User: How does an antibody grip a surface where acidic and basic side chains sit among exposed hydrophobic ones? My target is an N-acetyltransferase from Lentzea, possibly just one domain of it.

Target: MGFMRITNNEAESRYEAHEDDELVGFLDYRRVGESVLLVHTESLREGRGIGSKLAEFALHDLENDKVTVTCPFVKRYLEKHPDPRVTVR

Starting Fv: VH: EVQLQQSGPELVKPGASVKISCKASGYTFTEFNMNWVKQSHGKSLEWIGNINLAYAFPSYNQKFKGKATLTVDKSSTTAYMELRSLTSEDSAVYYCTRLPTQQIPEDYWGQGTTLTVSS VL: DIVMTQSHKFMSTSVGDRVSITCKASQDIWNFLAWYQQKPGQSPKLLIYSASNRYTGVPDRFTGSGSGTDFTFTISSVQAEDLAVYYCQQSLTRPYTFGGGTKLEIK

A model of the two together, with the target as the first chain:
Amino acid sequence: MGFMRITNNEAESRYEAHEDDELVGFLDYRRVGESVLLVHTESLREGRGIGSKLAEFALHDLENDKVTVTCPFVKRYLEKHPDPRVTVR
Amino acid sequence: EVQLQQSGPELVKPGASVKISCKASGYTFTEFNMNWVKQSHGKSLEWIGNINLAYAFPSYNQKFKGKATLTVDKSSTTAYMELRSLTSEDSAVYYCTRLPTQQIPEDYWGQGTTLTVSS
Amino acid sequence: DIVMTQSHKFMSTSVGDRVSITCKASQDIWNFLAWYQQKPGQSPKLLIYSASNRYTGVPDRFTGSGSGTDFTFTISSVQAEDLAVYYCQQSLTRPYTFGGGTKLEIK
């Protein structure tokens, strides 16, 4: 089991999760005006918490941005980890 | 100069498989996701999926799971799409491309690969 | 899936005319809409991204407008070389989806 690292791939507009230099999941985002939309989450390995770690990282990284969540995965994450500054649509 | 060069046209029988290539040149492939798009005669364009050229992570339109397999050869910066169990419904022009999903879009399309599935 | 609808499959126009092509999304896509031009035997070419931004090298006569669910693509003065099929495409979320296309014909 490798060390997981999360980065922001700005060129492709997504947060990426890597283990042992292999991409294992991502969280797509879109910028519109001053807002960031979190739109799609995908993980290669189910049951490993990759999606939750992506959501946690993204919400922290975007703490100074206006965030709207449309992604079903991140919506479920927020049910368990409320964040009152985020708009859910 | 960025170029996406696809393999040539294919005429195949139902039930066969085919593998279409898309070679990217003049671009740093570690920053590049390759999308695949189907265009059937008389129908619109359909997104099949994409794959990251550096990490070979495919993502599919659910409609094409089980039909299409996306792979990459990192050393040659070539993406591949294999279509299996071909039927006449698979006859189409297939494109590799970038789509405007990134922050600053780039408009690169392969020339298209015509697939004809005929009995 | 987000359904993209172009209500007119064909539109007839004359050189020099103004023409507008519409596209409707089945749900809010903000401004994440692109317009493509496809001429016979060619790959699609991006004309407009983010609903209203012209791609590099695209002539000023091509414009896009709208947001949310209703979008319009306009050619202010049609040229002979504008004969093509025009497609809208939502770029918000997977699976990315295209409109059915509108073929522009000269009378």

Advisor: It has to cover the greasy patches while accommodating the charges beside them. Every structure and binding outcome here is a computed prediction, not a measurement. Numbering runs sequentially along each chain, and binder residues are marked heavy or light.

At the start, heavy Tyr55, heavy Phe57, light Trp30 and light Phe32 lie against the target's strands. Heavy Arg98, light Asp28 and light Arg94 form salt bridges with target Glu12, Arg89 and Asp28, respectively. Each round is compared with the parent, the best design so far.

User: Is heavy F57Y with light W30F a tighter or looser binder than the parent?

Advisor: Far looser, by prediction. In the parent, heavy Phe57 covers target Leu23 through Phe26 and Leu44, while light Trp30 covers target Val32, Leu37, Thr70 and Arg89. The variant has no reliable pose, and either the added hydroxyl or the smaller ring could be responsible.

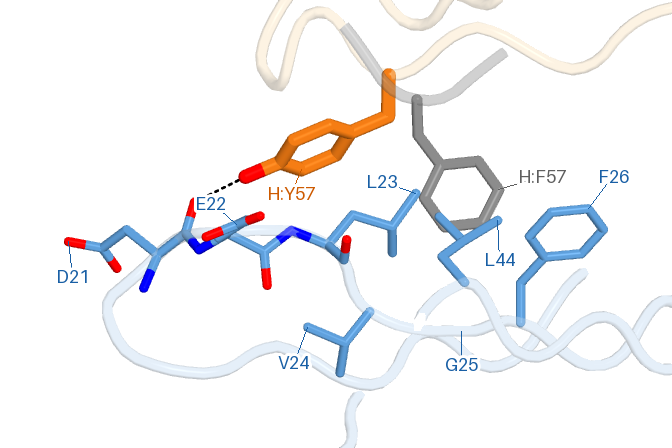
Heavy F57Y, old side chain gray and new orange, with target residues including Leu23, Phe26 and Leu44 in blue. Here and below, any dashes link polar atoms that lie close in one sampled model; the text follows the consensus of the predictions, so the two can differ.

User: How would you classify heavy N52D with light S91R?

Advisor: Strongly affinity-reducing, as modelled. Heavy Asn52 grazes target Arg14, Glu16 and Leu23, and the light Ser91 backbone hydrogen-bonds to target Arg30. A new arginine near that positive charge may be repelled, but the variant's placement is uncertain.

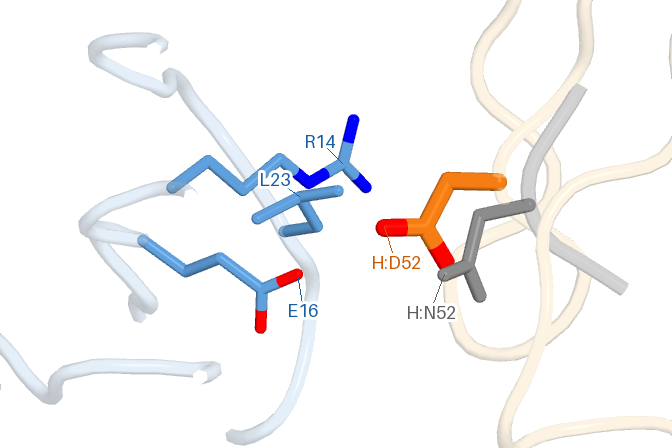
Heavy N52D, overlaid on the parent's pose, with target Arg14, Glu16 and Leu23.

User: Does heavy F32L with light F32Y hurt binding?

Advisor: Yes, predicted binding suffers greatly. Heavy Phe32 only brushes target Glu12, whereas light Phe32 rests on target Arg30 and Val32. The light position seems to have more to lose, but no dependable structure emerges to confirm that.

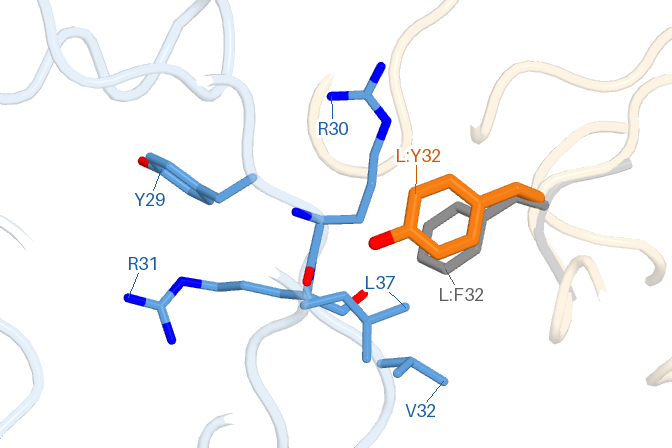
Light F32Y, overlaid on the parent's pose, with target Arg30 and Val32.

User: And heavy R98S with light F32Y: tighter or looser?

Advisor: Much looser in the prediction, with no settled pose. Serine cannot reproduce the salt bridge from heavy Arg98 to target Glu12. Light F32Y is suspect after appearing in both this round and the previous one, though neither isolates it.

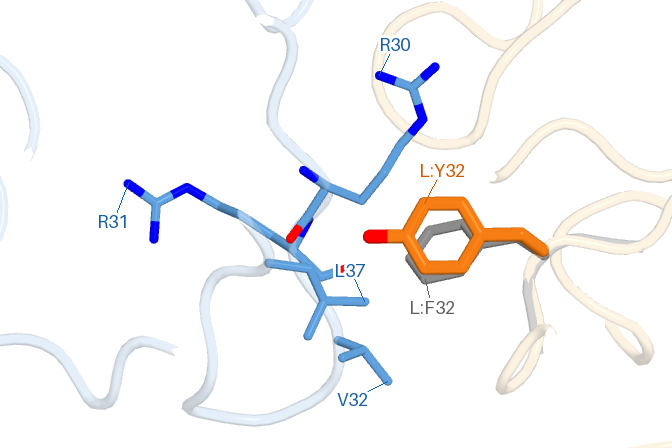
Light F32Y, superimposed on the parent's pose, with target Arg30, Val32 and Leu37.

User: How does heavy S59R with light R94A classify?

Advisor: Affinity-reducing, by computation. Light Ala94 gives up packing against target Phe26 and His40 and the bridge to target Asp28. Heavy Arg59 takes over the target Phe26 and Asp28 contacts, but loses serine's hydrogen bond to target Glu42 and approaches positively charged target Arg14. The compensation appears incomplete.

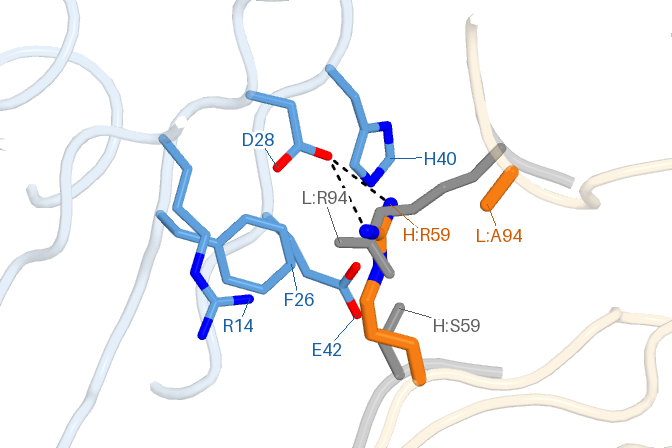
Heavy S59R and light R94A with target Arg14, Phe26, Asp28, His40 and Glu42.

User: Does heavy S59G alone hurt?

Advisor: Yes, it is predicted to hurt badly. Glycine lacks the hydroxyl that bonds to target Glu42, and the variant cannot be placed reliably. Added backbone flexibility may compound the loss.

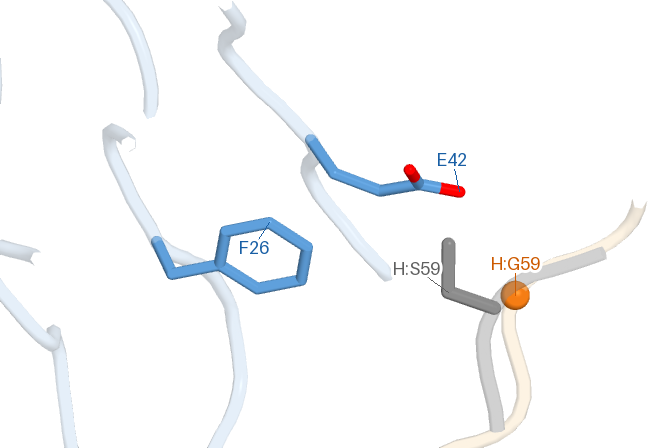
Heavy S59G with target Phe26 and Glu42.

User: Is light R94Y tighter or looser?

Advisor: Tighter, as predicted, and it becomes the parent. Tyrosine keeps the packing against target Phe26 and His40. It forfeits the bridge to target Asp28 but removes a positive charge beside target Arg14, suggesting that packing without repulsion is worth more here than that bridge.

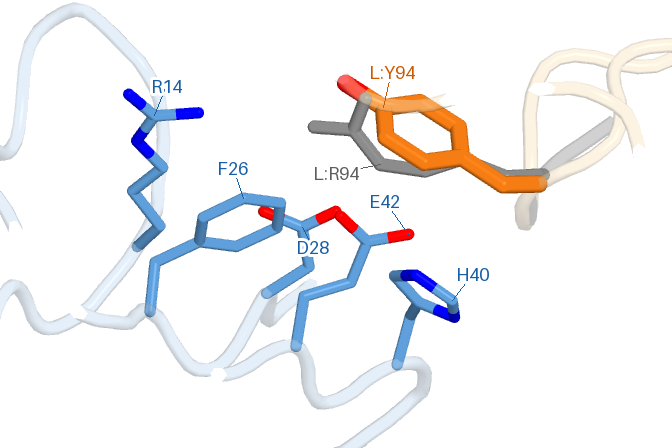
Light R94Y with target Arg14, Phe26, Asp28 and His40.

User: Classify heavy F57R with heavy T101Y.

Advisor: Strongly affinity-reducing in the model, with no trustworthy pose. Arginine probably suits the hydrophobic patch around target Leu23 poorly. Tyrosine also adds bulk where heavy Thr101 just reaches target Ala11 and Glu12, so either could contribute.

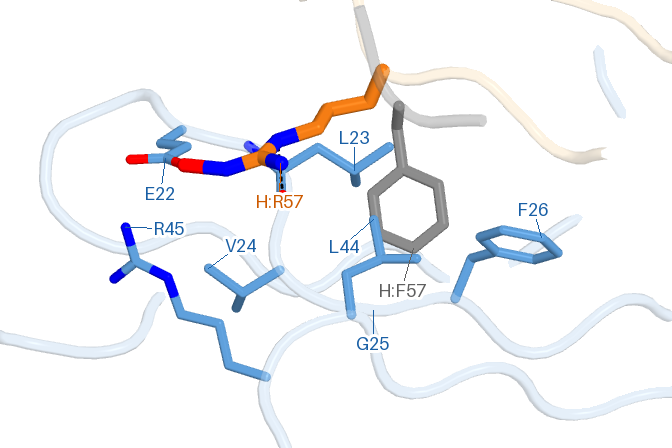
Heavy F57R with target Leu23, Phe26, Leu44 and Arg45.

User: Does heavy T101D with light Y96I hurt?

Advisor: No, predicted binding is essentially unchanged, and the parent stays. Heavy Asp101 sits near the like-charged target Glu12, and light Ile96 loses a marginal contact with target Arg30. The heavy Ser59 hydrogen bond and heavy Arg98 bridge disappear, while heavy Gln102 switches from the target Arg31 backbone to target Ser13. These contacts don't explain the tolerance.

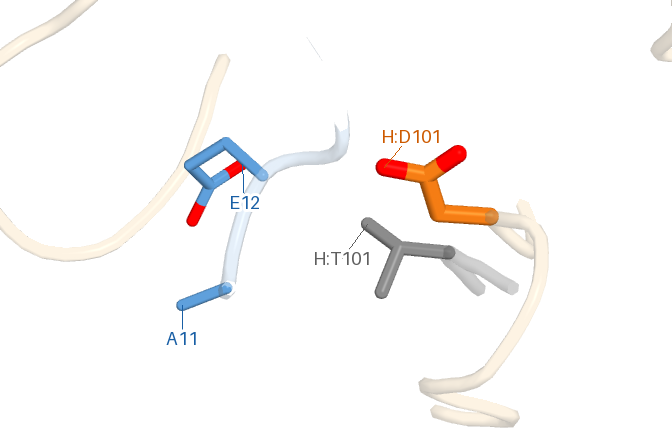
Heavy T101D with target Ala11 and Glu12.

User: Tighter or looser with heavy E31Q and heavy S59L?

Advisor: Looser, by prediction. Heavy Gln31 stays peripheral, skimming target Asn9 and Glu12. Heavy Leu59 presses against target Glu42 where serine made a hydrogen bond, plausibly a poor trade for a carboxylate. Light Thr93 also loses its packing against target Val39.

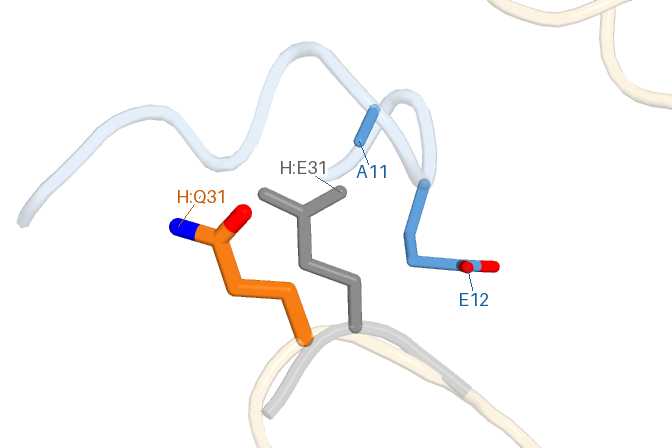
Heavy E31Q with target Ala11 and Glu12.

User: Which class does light T93R fall into?

Advisor: Sharply affinity-reducing, as computed. Light Thr93 both nestles against target Val39 and hydrogen-bonds to its backbone. A long, charged arginine probably cannot copy that close fit, though its own placement is unresolved.

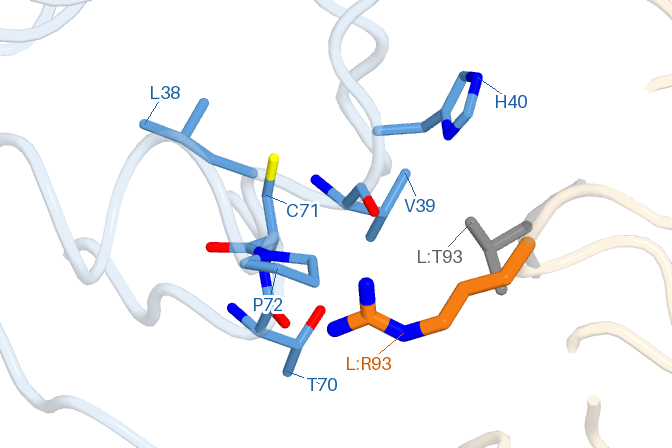
Light T93R, overlaid on the parent's pose, with target Val39, His40 and Thr70.

User: Does light T93W hurt?

Advisor: Yes, modelled binding falls steeply. Tryptophan reaches target Thr70 and Pro72, but both threonine interactions with target Val39 vanish, as does the packing of light Leu92 there. New surface apparently cannot replace that fit.

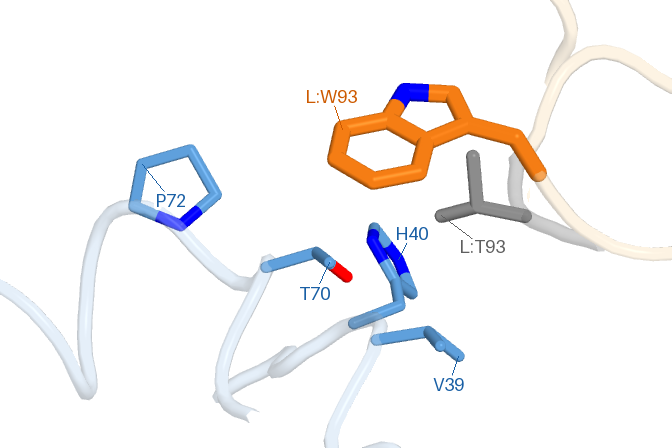
Light T93W with target Val39, His40, Thr70 and Pro72.

User: Is light L92R with light T93D tighter or looser?

Advisor: It is expected to be far looser. Both parent side chains lie against target Val39, and the light Leu92 backbone bonds to target Arg30. Charges likely suit that nonpolar contact poorly, but there is no credible pose to inspect.

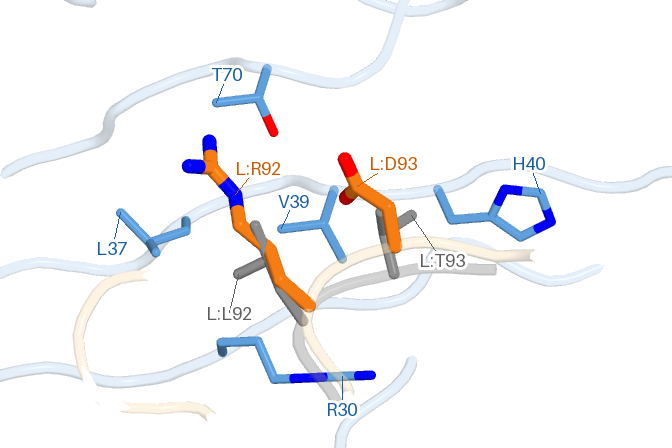
Light L92R and T93D, overlaid on the parent's pose, with target Arg30, Leu37 and Val39.

User: How do you classify heavy N33F with heavy I104R?

Advisor: Affinity-enhancing in the prediction, so both replacements carry forward. Heavy Phe33 exchanges a hydrogen bond to target Glu12 for packing against target Glu12 and Arg14, and light Tyr94 gains a hydrogen bond to the latter. Heavy Arg104, like the isoleucine, makes no consistent contact here. Heavy Arg98 loses its bridge and heavy Phe57 some packing. The new ring may outweigh those losses, but its effect isn't isolated.

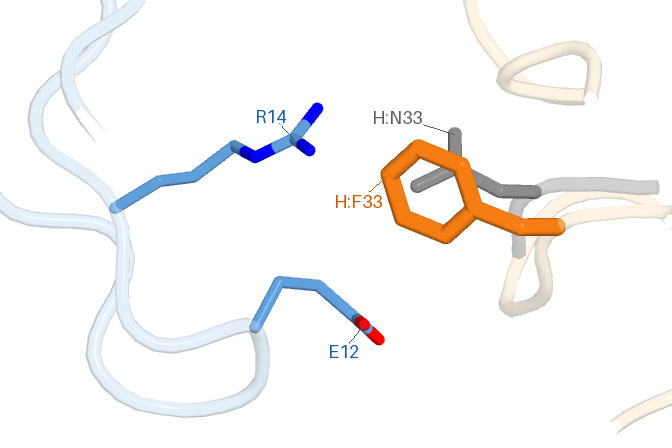
Heavy N33F with target Glu12 and Arg14.

User: Does heavy Q103N with light L92S hurt?

Advisor: Yes, severely, according to the model. Heavy Asn103 bonds to the target Glu10 backbone instead of target Ser13. Light Ser92 keeps only glancing contact with target Arg30 and Val39, and light Thr93 loses its packing too, suggesting that leucine helps seat this loop.

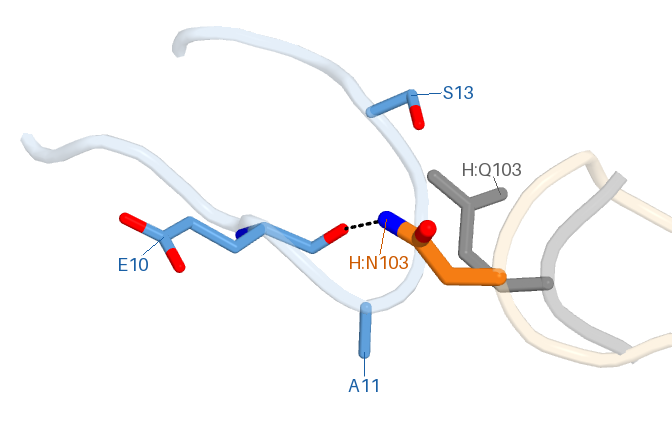
Heavy Q103N with target Glu10, Ala11 and Ser13.

User: Is heavy E31N tighter or looser?

Advisor: Looser, as computed. Glutamate hardly contacts target Glu12, whereas asparagine packs against it and hydrogen-bonds to target Asn9. Those apparent gains leave the outcome unexplained.

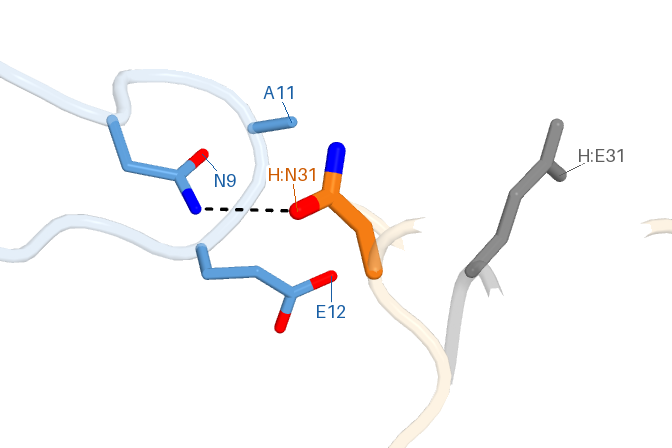
Heavy E31N with target Asn9, Ala11 and Glu12.

User: Classify heavy E31D with heavy F57P.

Advisor: Strongly affinity-reducing, by prediction. Heavy Asp31 remains marginal, while heavy Pro57 touches target Leu44 instead of target Leu23, Val24 and Phe26. Heavy Phe33, heavy Tyr55 and light Tyr94 also lose contacts, so proline may disturb the wider fit.

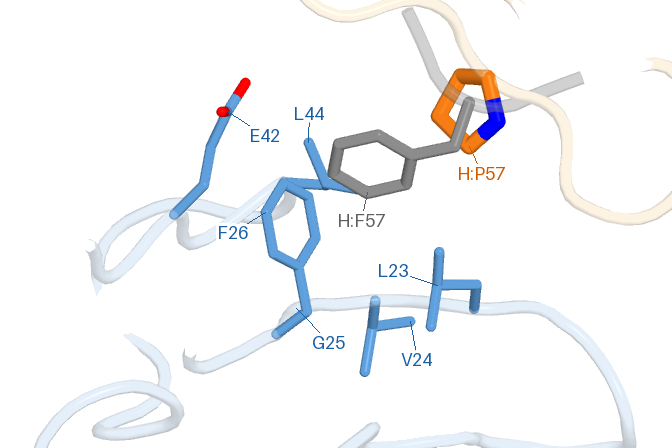
Heavy F57P with target Leu23, Val24, Phe26 and Leu44.

User: Does heavy A54K with light S91D hurt?

Advisor: No, it helps predicted binding, and both replacements are kept. Heavy position 54 has no stable contact before or after, and light Asp91 only skirts target Arg30, losing the backbone hydrogen bond. Heavy Glu31 gains a bond to target Asn9 while nearing target Glu12, heavy Phe57 regains target Leu44, and heavy Gln102 releases target Arg31. Longer-range charge attraction might contribute, but the contacts give no clear reason.

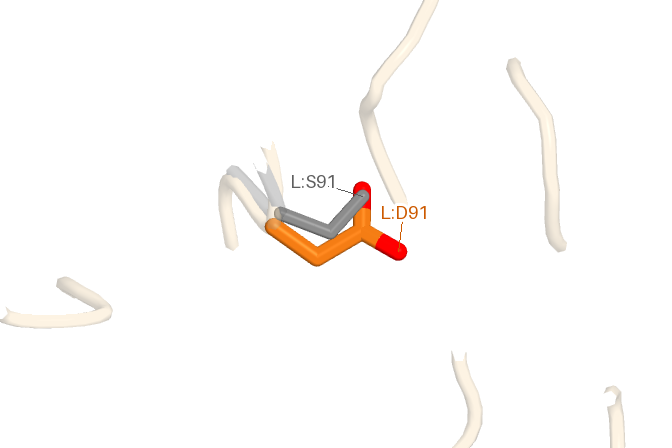
Light S91D, with no target residue near enough to draw.

User: Which design is best overall?

Advisor: The one carrying heavy N33F, A54K and I104R with light S91D and R94Y. It is predicted to bind far better than the start, with a confidently modelled interface.

Its sequence: VH: EVQLQQSGPELVKPGASVKISCKASGYTFTEFFMNWVKQSHGKSLEWIGNINLKYAFPSYNQKFKGKATLTVDKSSTTAYMELRSLTSEDSAVYYCTRLPTQQRPEDYWGQGTTLTVSS VL: DIVMTQSHKFMSTSVGDRVSITCKASQDIWNFLAWYQQKPGQSPKLLIYSASNRYTGVPDRFTGSGSGTDFTFTISSVQAEDLAVYYCQQDLTYPYTFGGGTKLEIK

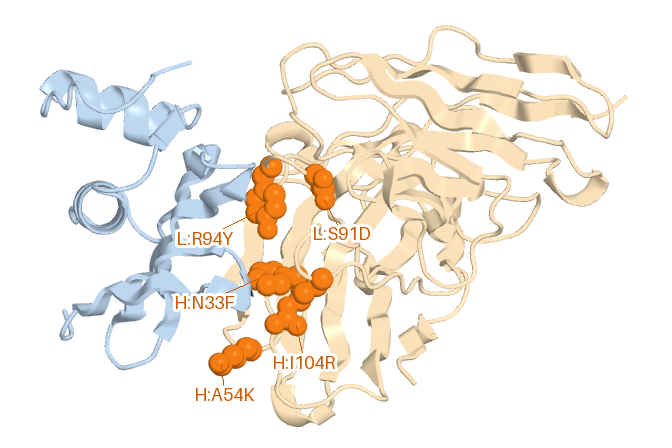
The final complex, target pale blue and binder pale orange, with changed side chains as orange spheres.

User: What does this target want from a binder?

Advisor: The predictions favor aromatic cover on its strands: heavy Phe57 over target Leu23 through Phe26, heavy Tyr55 beside target His18, and light Trp30 and Phe32 around target Val32. That support comes from contacts or paired replacements. The isolated gain is light Tyr94, a neutral ring against target Phe26 and His40.

They also favor small hydroxyl side chains at heavy Ser59, for target Glu42, and light Thr93, for the target Val39 backbone, with hydrophobic light Leu92 alongside. Around target Glu12, they favor keeping heavy Glu31 and pairing heavy Phe33 with heavy Arg104, which forms a salt bridge to that target residue in the final model. Heavy Lys54 and light Asp91 are likewise supported only together.

They disfavor bulk or charge at light 93, losing heavy Ser59, and combinations that replace heavy Phe57 or light Leu92. New contacts are a poor guide when they cost the close fit already in place.